# A nanobody against a Bacillales methylated-DNA--protein-cysteine methyltransferase

The surface covered by this nanobody consisted of one face of a helix, the loop after it and the edge of a β-strand. It belonged to a methylated-DNA--protein-cysteine methyltransferase from Bacillales. All structures and outcomes here were computed rather than measured, so every statement about binding is a prediction.

Target: MEFEIIYWSLLEHEGWNLYLAATAKGLCFVGSQNQPFEELSLWAEKHFPGSTLIQNNEKLQLYVEELMEYFQGKRRTFTIPSDYHGTAFQVAVWKALCEIPYGETKSYSDIANHIQKPAAVRAVGTAIGANPVLITVPCHRVIGKNGKLTGFRGGLEMKKRLLELERESMSVTT

Starting nanobody: QVQLQESGGGLVQAGGSLRLSCAASGNPLDLRYMGWYRQAPGKEREFVAAIFVRGLKIYADSVKGRFTISRDNAKNTVYLQMNSLKPEDTAVYYCASAFGKYWGQGTQVTVSS

Here is the predicted structure of the unmutated complex.
Amino acid sequence: MEFEIIYWSLLEHEGWNLYLAATAKGLCFVGSQNQPFEELSLWAEKHFPGSTLIQNNEKLQLYVEELMEYFQGKRRTFTIPSDYHGTAFQVAVWKALCEIPYGETKSYSDIANHIQKPAAVRAVGTAIGANPVLITVPCHRVIGKNGKLTGFRGGLEMKKRLLELERESMSVTT
Amino acid sequence: QVQLQESGGGLVQAGGSLRLSCAASGNPLDLRYMGWYRQAPGKEREFVAAIFVRGLKIYADSVKGRFTISRDNAKNTVYLQMNSLKPEDTAVYYCASAFGKYWGQGTQVTVSS
């Protein structure tokens, strides 16, 4: 039986080092800063058993280009398609994250209210932490009460860098 | 401790086929990722293919379409079917597990023109 092919590439740009992966349907994985290939391969083993990972920079070229533009402060919205793999609840949360505007932040309660499940704040936090597609699903834009940085799959240093990049880009535009 | 034993190497003419086997024993957690690397004389060891216990496969670009990796989890054995062999495939082939933490002794593959 033939299973899906998952294409991947390593993005290296100005101190950013991230693995990216896509199916034929779109971007399915954006990795944590400076993490080894094993982060991607273990994730793929869990979610796509029997599939094949293939390095292909050409297939990932559009995704890499949009992310590089984002890191340069030149892109605020992404046009690349996404292929979300998660439970219905997780996907609802991740889609709600995508509605947070560039340069803005929301609380975990804001997201729970957005998906019309205000009592599910802990479950929302868990789903946000399970986001497989960092940056383009902007889980870094969710912060705790009093502006505290909490839970982020890529670690707090990466979260701080993404928030600072967006804040600085907004300053230049004004 | 992990033990890896390769077999199936040999001499074959270009265009031919060989099938390598790697029999493994040890902690099952260290055998979830198993694969093949190769080293030609005077060159650095390079990745060839790997397979996870749930069947995720990874291939180097140079062997995609010619080599097929598979595993028999009941026997803890990983296979590399090598088709359309070229002289450039000549190397010692090493079985590895746990992302290169454990290695076998190697098996020689020689492809003559």

Residues are numbered sequentially along each chain, without an antibody numbering scheme. The starting binder used mainly CDR2, which lay across the target's helix (F37 to K46), loop (F48 to S51) and strand (T52 to Q55), while F99 of CDR3 reached the helix. Mutations always refer to the binder. Each trial was compared with the working design, the best one up to that point.

## CDR2 and CDR3 against the helix and loop

Trial 1 combined F52D, R54W and I58P. F52 had packed on the target's S41, L42 and E45, R54 on its E45 and P49, and I58 on its F37 and L53. The mutations were expected to weaken the complex greatly, and no reliable pose emerged. Aspartate may have been repelled by the target's E45, and proline may have distorted CDR2.

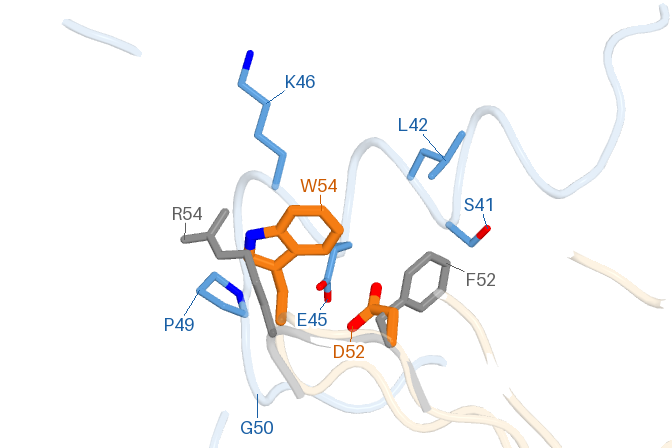
R54W and F52D overlaid on the earlier pose near target S41, L42, E45 and P49, with old side chains gray, new ones orange and target residues blue. In every panel, a dashed line is a polar contact in that particular model; some don't hold up in repeat predictions, and the text doesn't count them.

Trial 2 made F52Y alone, adding a hydroxyl to the ring that lay on the target's S41, L42 and E45. The binder was predicted to bind far worse and could not be placed with confidence. The contacts did not explain so large an effect.

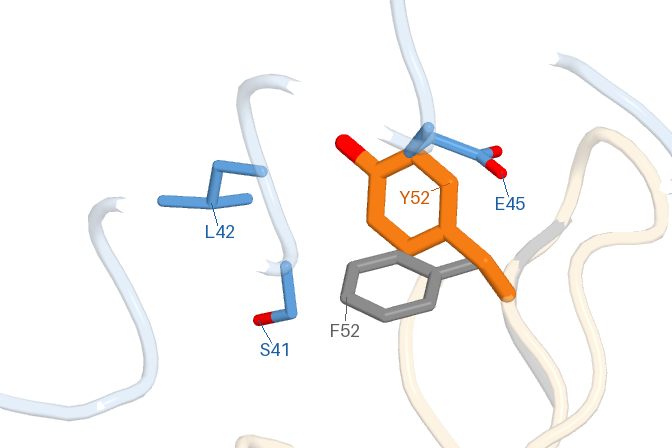
F52Y overlaid on the earlier pose beside target S41, L42 and E45.

Trial 3 introduced R54F, L56R and Y59W. R54 had hydrogen-bonded to the backbone of target K46, L56 had nestled among target S41, A44, E45, S51 and L53, and Y59 had touched target T52. The set was likely very detrimental to binding, leaving the pose uncertain. Arginine may have been too long and polar for the leucine's niche.

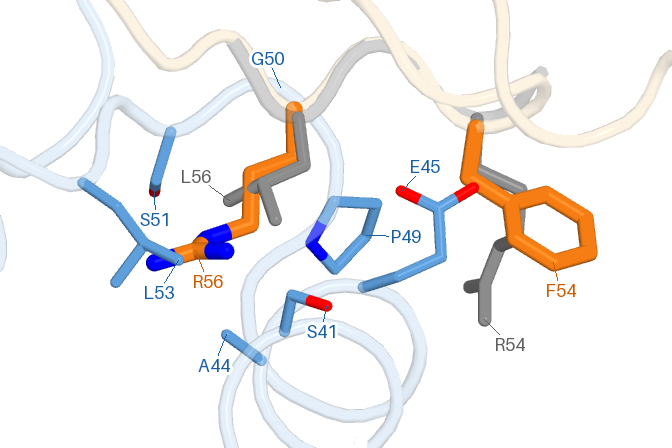
L56R and R54F overlaid on the earlier pose near target A44, E45, P49 and L53.

Trial 4 tried G55D, I58Y and F99T. G55 had only grazed the target, I58 had covered its F37 and L53, and F99 had rested on its E38 and L42. The modelled hold was much looser, with no dependable pose. Crowding at 58, lost nonpolar surface at 99 or a less flexible turn could each have contributed.

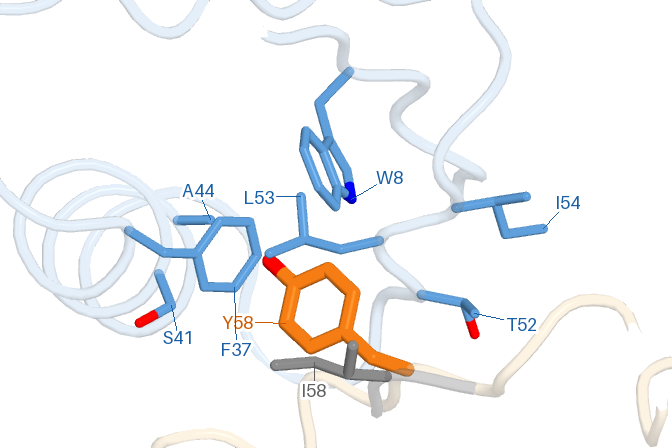
I58Y overlaid on the earlier pose near target W8, F37 and L53.

Trial 5 made F52Y, L56V and F99M, changing residues that all leaned on the target helix, around S41 and L42. The binder was expected to grip much more loosely, and its placement was unresolved. F52Y alone had done likewise, so little could be learned about the other mutations.

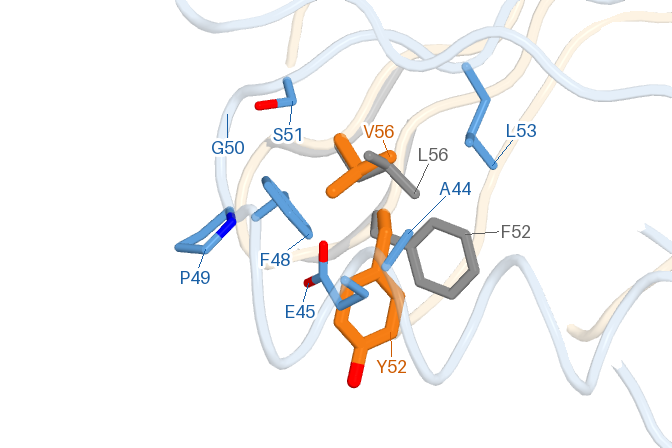
L56V and F52Y overlaid on the earlier pose near target A44, E45 and L53.

Trial 6 combined G55S, K57R and F99I. G55 had skimmed the target loop, K57 had hydrogen-bonded to the backbone of target G50, S51 and L53, and F99 had touched the helix. The complex was predicted to be far weaker, with no trustworthy pose. Arginine kept lysine's charge, so losing the glycine or the ring seemed the likelier cause.

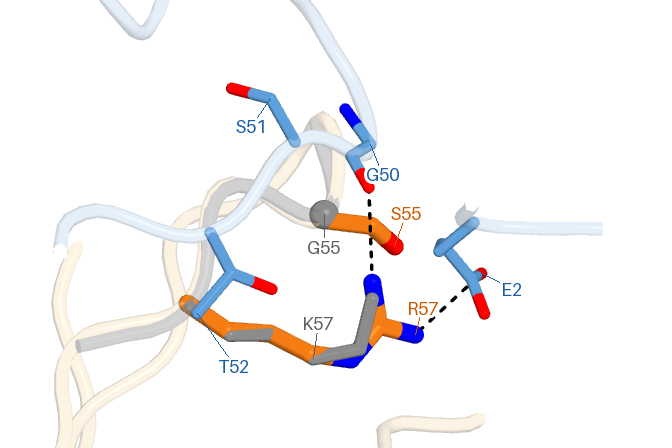
K57R and G55S near target E2, G50, S51 and T52.

Trial 7 introduced F52H, R54K and I58R, at positions that had contacted the target's helix, its P49, and its F37 and L53, respectively. Predicted binding was far worse, and no convincing pose was found. Charged arginine was plausibly a poor cover for the nonpolar F37 and L53.

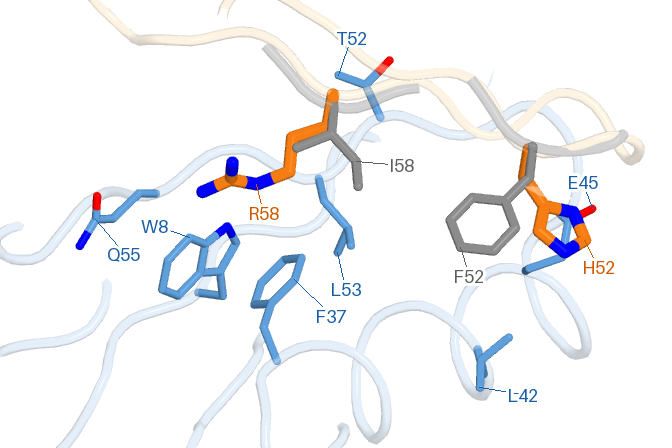
I58R and F52H overlaid on the earlier pose near target F37, L42, E45 and L53.

Trial 8 made F52H, I58D and F99K, replacing hydrophobic residues that had packed on target F37, L42 and L53. This was likely highly detrimental to binding, and the pose was again undetermined. The polar replacements probably suited those surfaces poorly, even with target E38 near position 99.

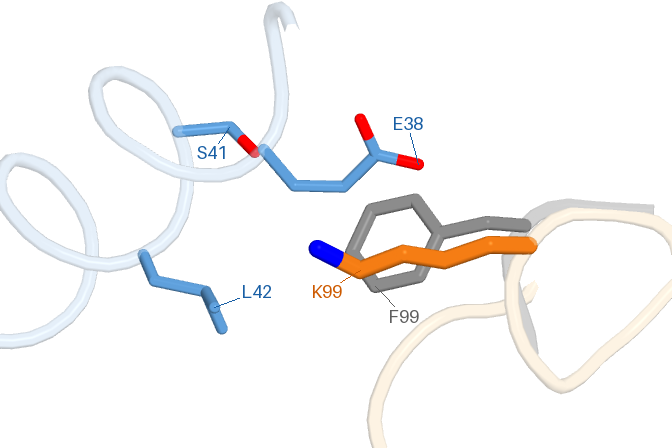
F99K overlaid on the earlier pose beside target E38, S41 and L42.

## CDR2 along the strand edge

Trial 9 combined F52Y, K57R and Y59V. F52 had lain on the target helix, K57 had bonded to the backbone of its loop and strand, and Y59 had packed on its T52. The predicted hold was firmer, and this became the working design.

Y52 kept the ring's packing and added a hydrogen bond to target S41. R57 kept the backbone bonds and also packed on target T52. V59 still touched T52 and formed a new backbone hydrogen bond with target L53, although binder F99 lost contact with target L42. Valine favors strand conformations and may have improved the pairing of the two backbones. Since F52Y had fared badly alone, its effect apparently depended on its partners, and no single mutation could be credited.

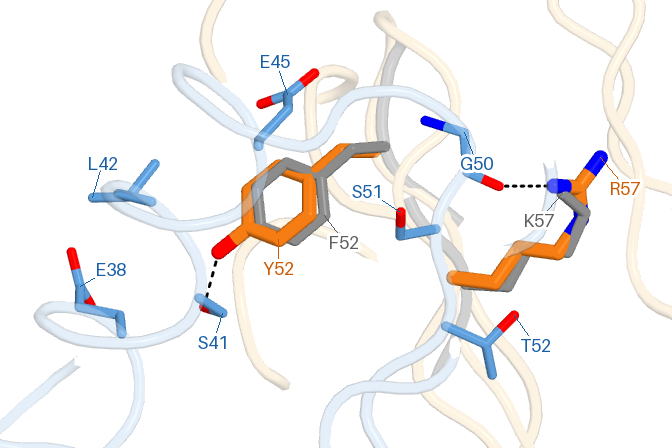
K57R and F52Y near target S41, L42, E45, G50 and T52.

## CDR1 and the neighboring CDR2 contacts

Trial 10 made L29E, D30S and R32K in CDR1, where none of the old residues had steadily touched the target. The binder was expected to grip more tightly, and the mutations were carried forward. The new residues made no steady contact either, so any benefit was presumably indirect.

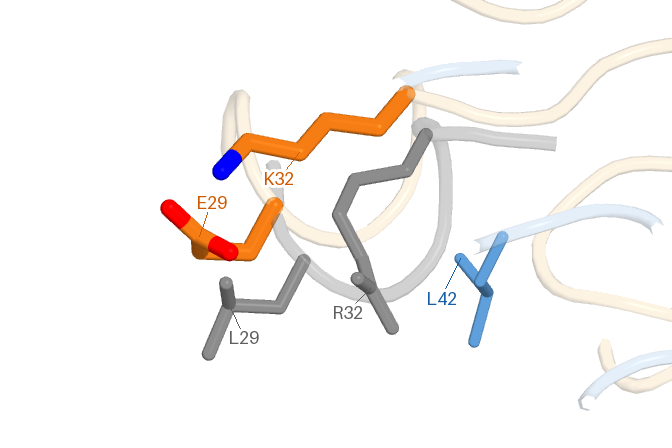
R32K and L29E, shown with target L42.

Trial 11 introduced Y52H, R54W and R57F. Y52 had hydrogen-bonded to target S41, R54 had packed on target E45 and P49, and R57 had reached target F3, G50 and T52. The complex was expected to weaken sharply, and no reliable pose remained. Swapping flexible, positive arginines for bulky rings may have been costly on this acidic surface.

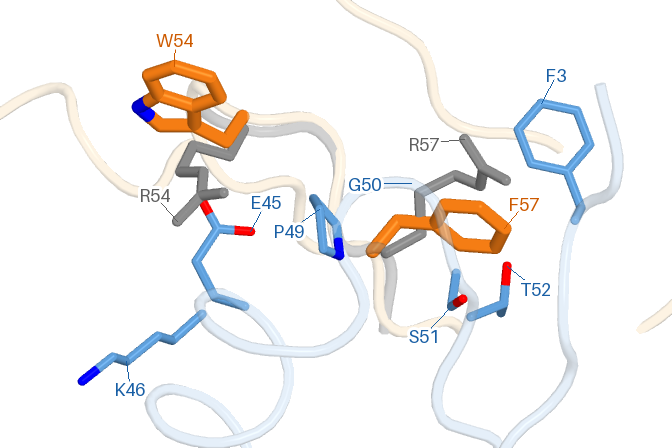
R54W and R57F overlaid on the earlier pose near target F3, E45, P49 and T52.

Trial 12 made Y33L alone, at another CDR1 position without steady target contact. The binder was predicted to bind better and became the working design. L33 also stayed off the target, but binder D61 now packed on target I54, and binder F99 on target F37. The smaller side chain may have let its neighbors settle closer.

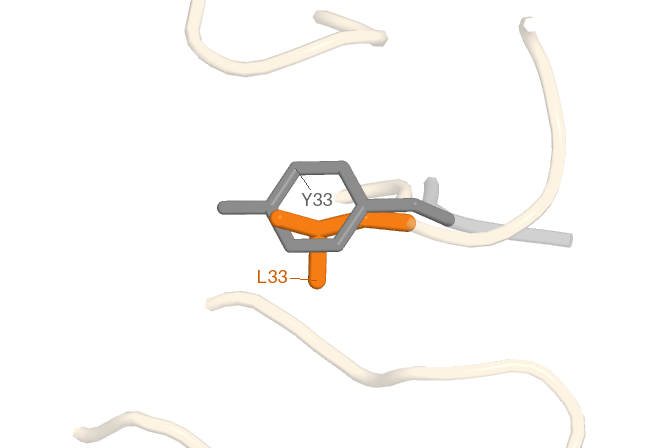
Y33L, with no target residue close enough to be drawn.

## The CDR2 turn and its flanks

Trial 13 restored starting residues with Y52F, R57K and V59Y. Y52 had bonded to target S41, while R57 and V59 had lain along target T52 and L53. The reversal was likely detrimental to binding. It removed the S41 hydrogen bond, position 57's packing on T52 and position 59's backbone bond to L53, along with the contacts gained in trial 12. Binder R54 regained a backbone bond with target G50, apparently too little to compensate.

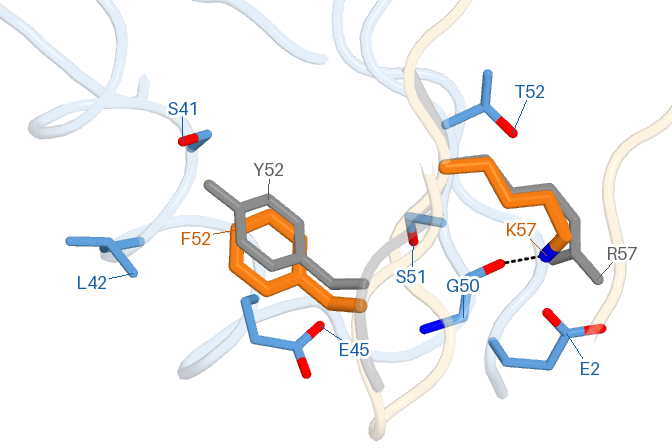
R57K and Y52F near target S41, E45, G50 and T52.

Trial 14 tried V53K, where valine had only brushed target E45. The modelled hold was about as firm as before, and the working design kept valine. Lysine likewise barely reached E45, which probably explained why its charge brought no gain.

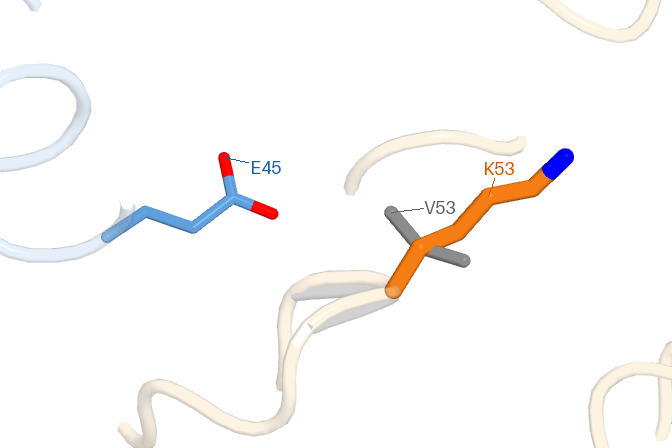
V53K beside target E45.

Trial 15 combined V53P, G55P and R57L. V53 and G55 had been marginal contacts, whereas R57 had hydrogen-bonded to the backbone of target G50. The binder was expected to grip more loosely. P55 gained backbone and packing contacts with G50, and L57 kept the strand pairing and T52 packing, but leucine could not supply arginine's side-chain hydrogen bond. That loss, or a turn stiffened by prolines, may have outweighed the gains.

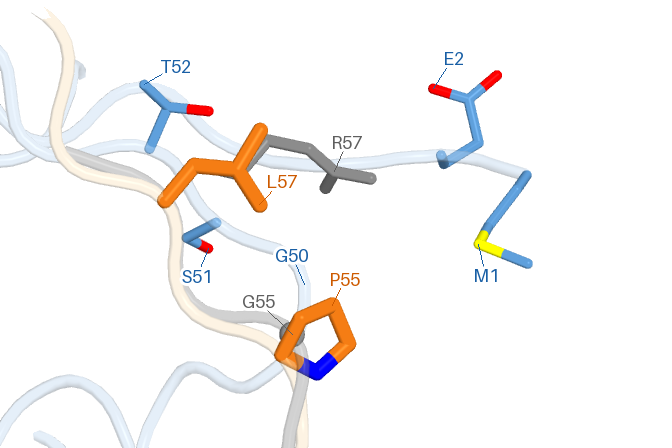
R57L and G55P near target E2, G50, S51 and T52.

Trial 16 made Y52L, R54K and V59T. Y52 had spanned target S41, L42 and E45, R54 had contacted E45, and V59 had packed on target T52. The complex was predicted to be much weaker. K54 preserved the E45 contacts, but L52 touched only E45, and T59 kept its backbone bond while losing the T52 packing. Thinner coverage of both helix and strand was the likely cause.

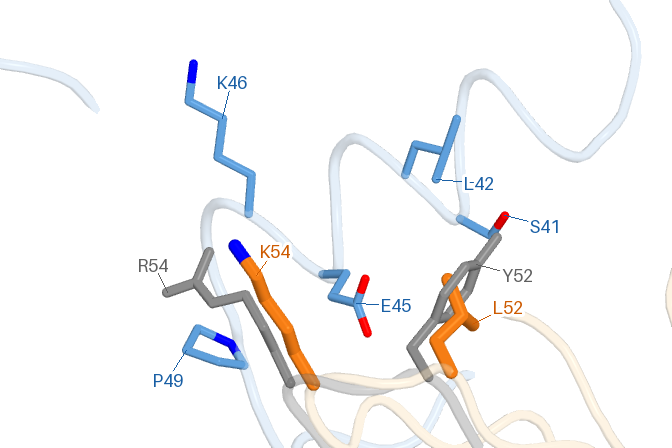
Y52L and R54K near target S41, L42, E45 and K46.

Trial 17 introduced Y52Q, L56Q and R57K. Y52 had covered the target helix, L56 had sat between its A44 and L53, and R57 had touched its G50 and T52. Computed binding was far worse, with no credible pose. Polar glutamines probably could not replace the packing of the ring and the leucine.

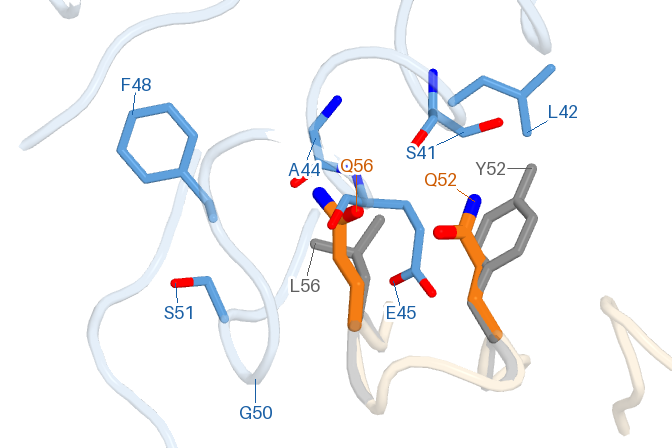
L56Q and Y52Q overlaid on the earlier pose near target S41, L42, A44 and E45.

Trial 18 combined R54F, L56G and F99K. R54 had contacted target E45, L56 had filled the niche between helix and strand, and F99 had packed on target F37 and E38. The set was likely very harmful to binding, and the binder could not be confidently placed. Glycine would have emptied the niche, and lysine offered F37 no aromatic partner.

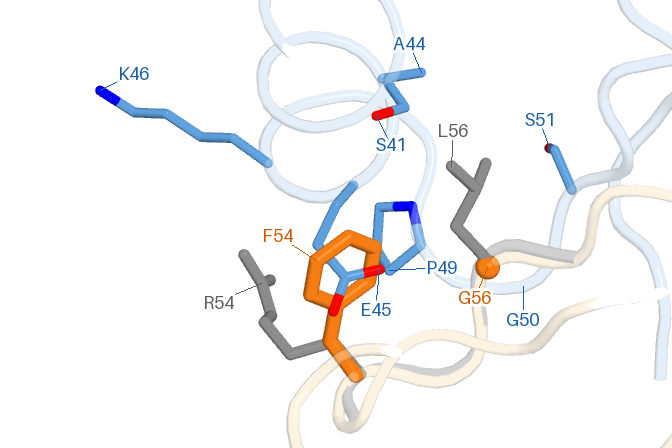
L56G and R54F overlaid on the earlier pose near target A44, E45, P49 and S51.

## What the target favored

The best design came from trial 12 and carried L29E, D30S, R32K, Y33L, F52Y, K57R and Y59V. It was predicted to bind far better than the start, with a confidently modelled interface.

Final nanobody: QVQLQESGGGLVQAGGSLRLSCAASGNPESLKLMGWYRQAPGKEREFVAAIYVRGLRIVADSVKGRFTISRDNAKNTVYLQMNSLKPEDTAVYYCASAFGKYWGQGTQVTVSS

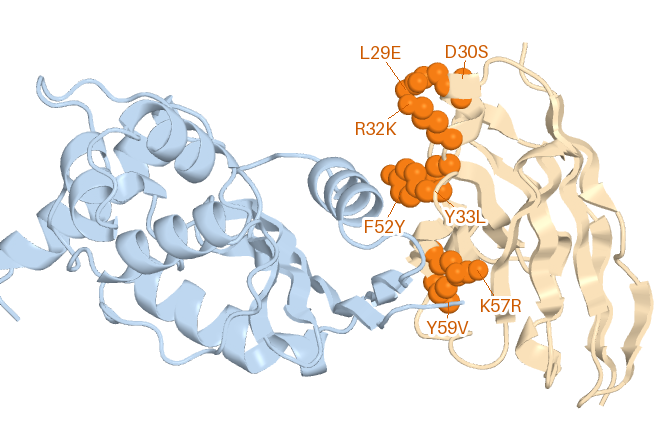
The final complex, with the target pale blue, the binder pale orange and side chains that differ from the start as orange spheres.

The predictions favored a CDR2 that paired its backbone with target S51 and L53 while covering the helix. They preferred Y52, R57 and V59 as a set: a ring with a hydroxyl for target S41, a long hydrogen-bond donor for the target's G50 backbone, and a small branched hydrophobe on target T52. Binder L56 filled the niche by target A44 and L53, and I58 and F99 covered target F37. Binder R54 held target E45 through packing and a backbone bond, while D61 and K64 rested on target I54.

The predictions argued against replacing the ring at 52 with smaller or more polar side chains, introducing charge at 56, 58 or 99, or placing aromatics at 54, although these changes were only tested in combinations. Position 53 tolerated lysine without gain. Outside the contact surface, the predictions favored leucine over tyrosine at 33 and the CDR1 set of E29, S30 and K32.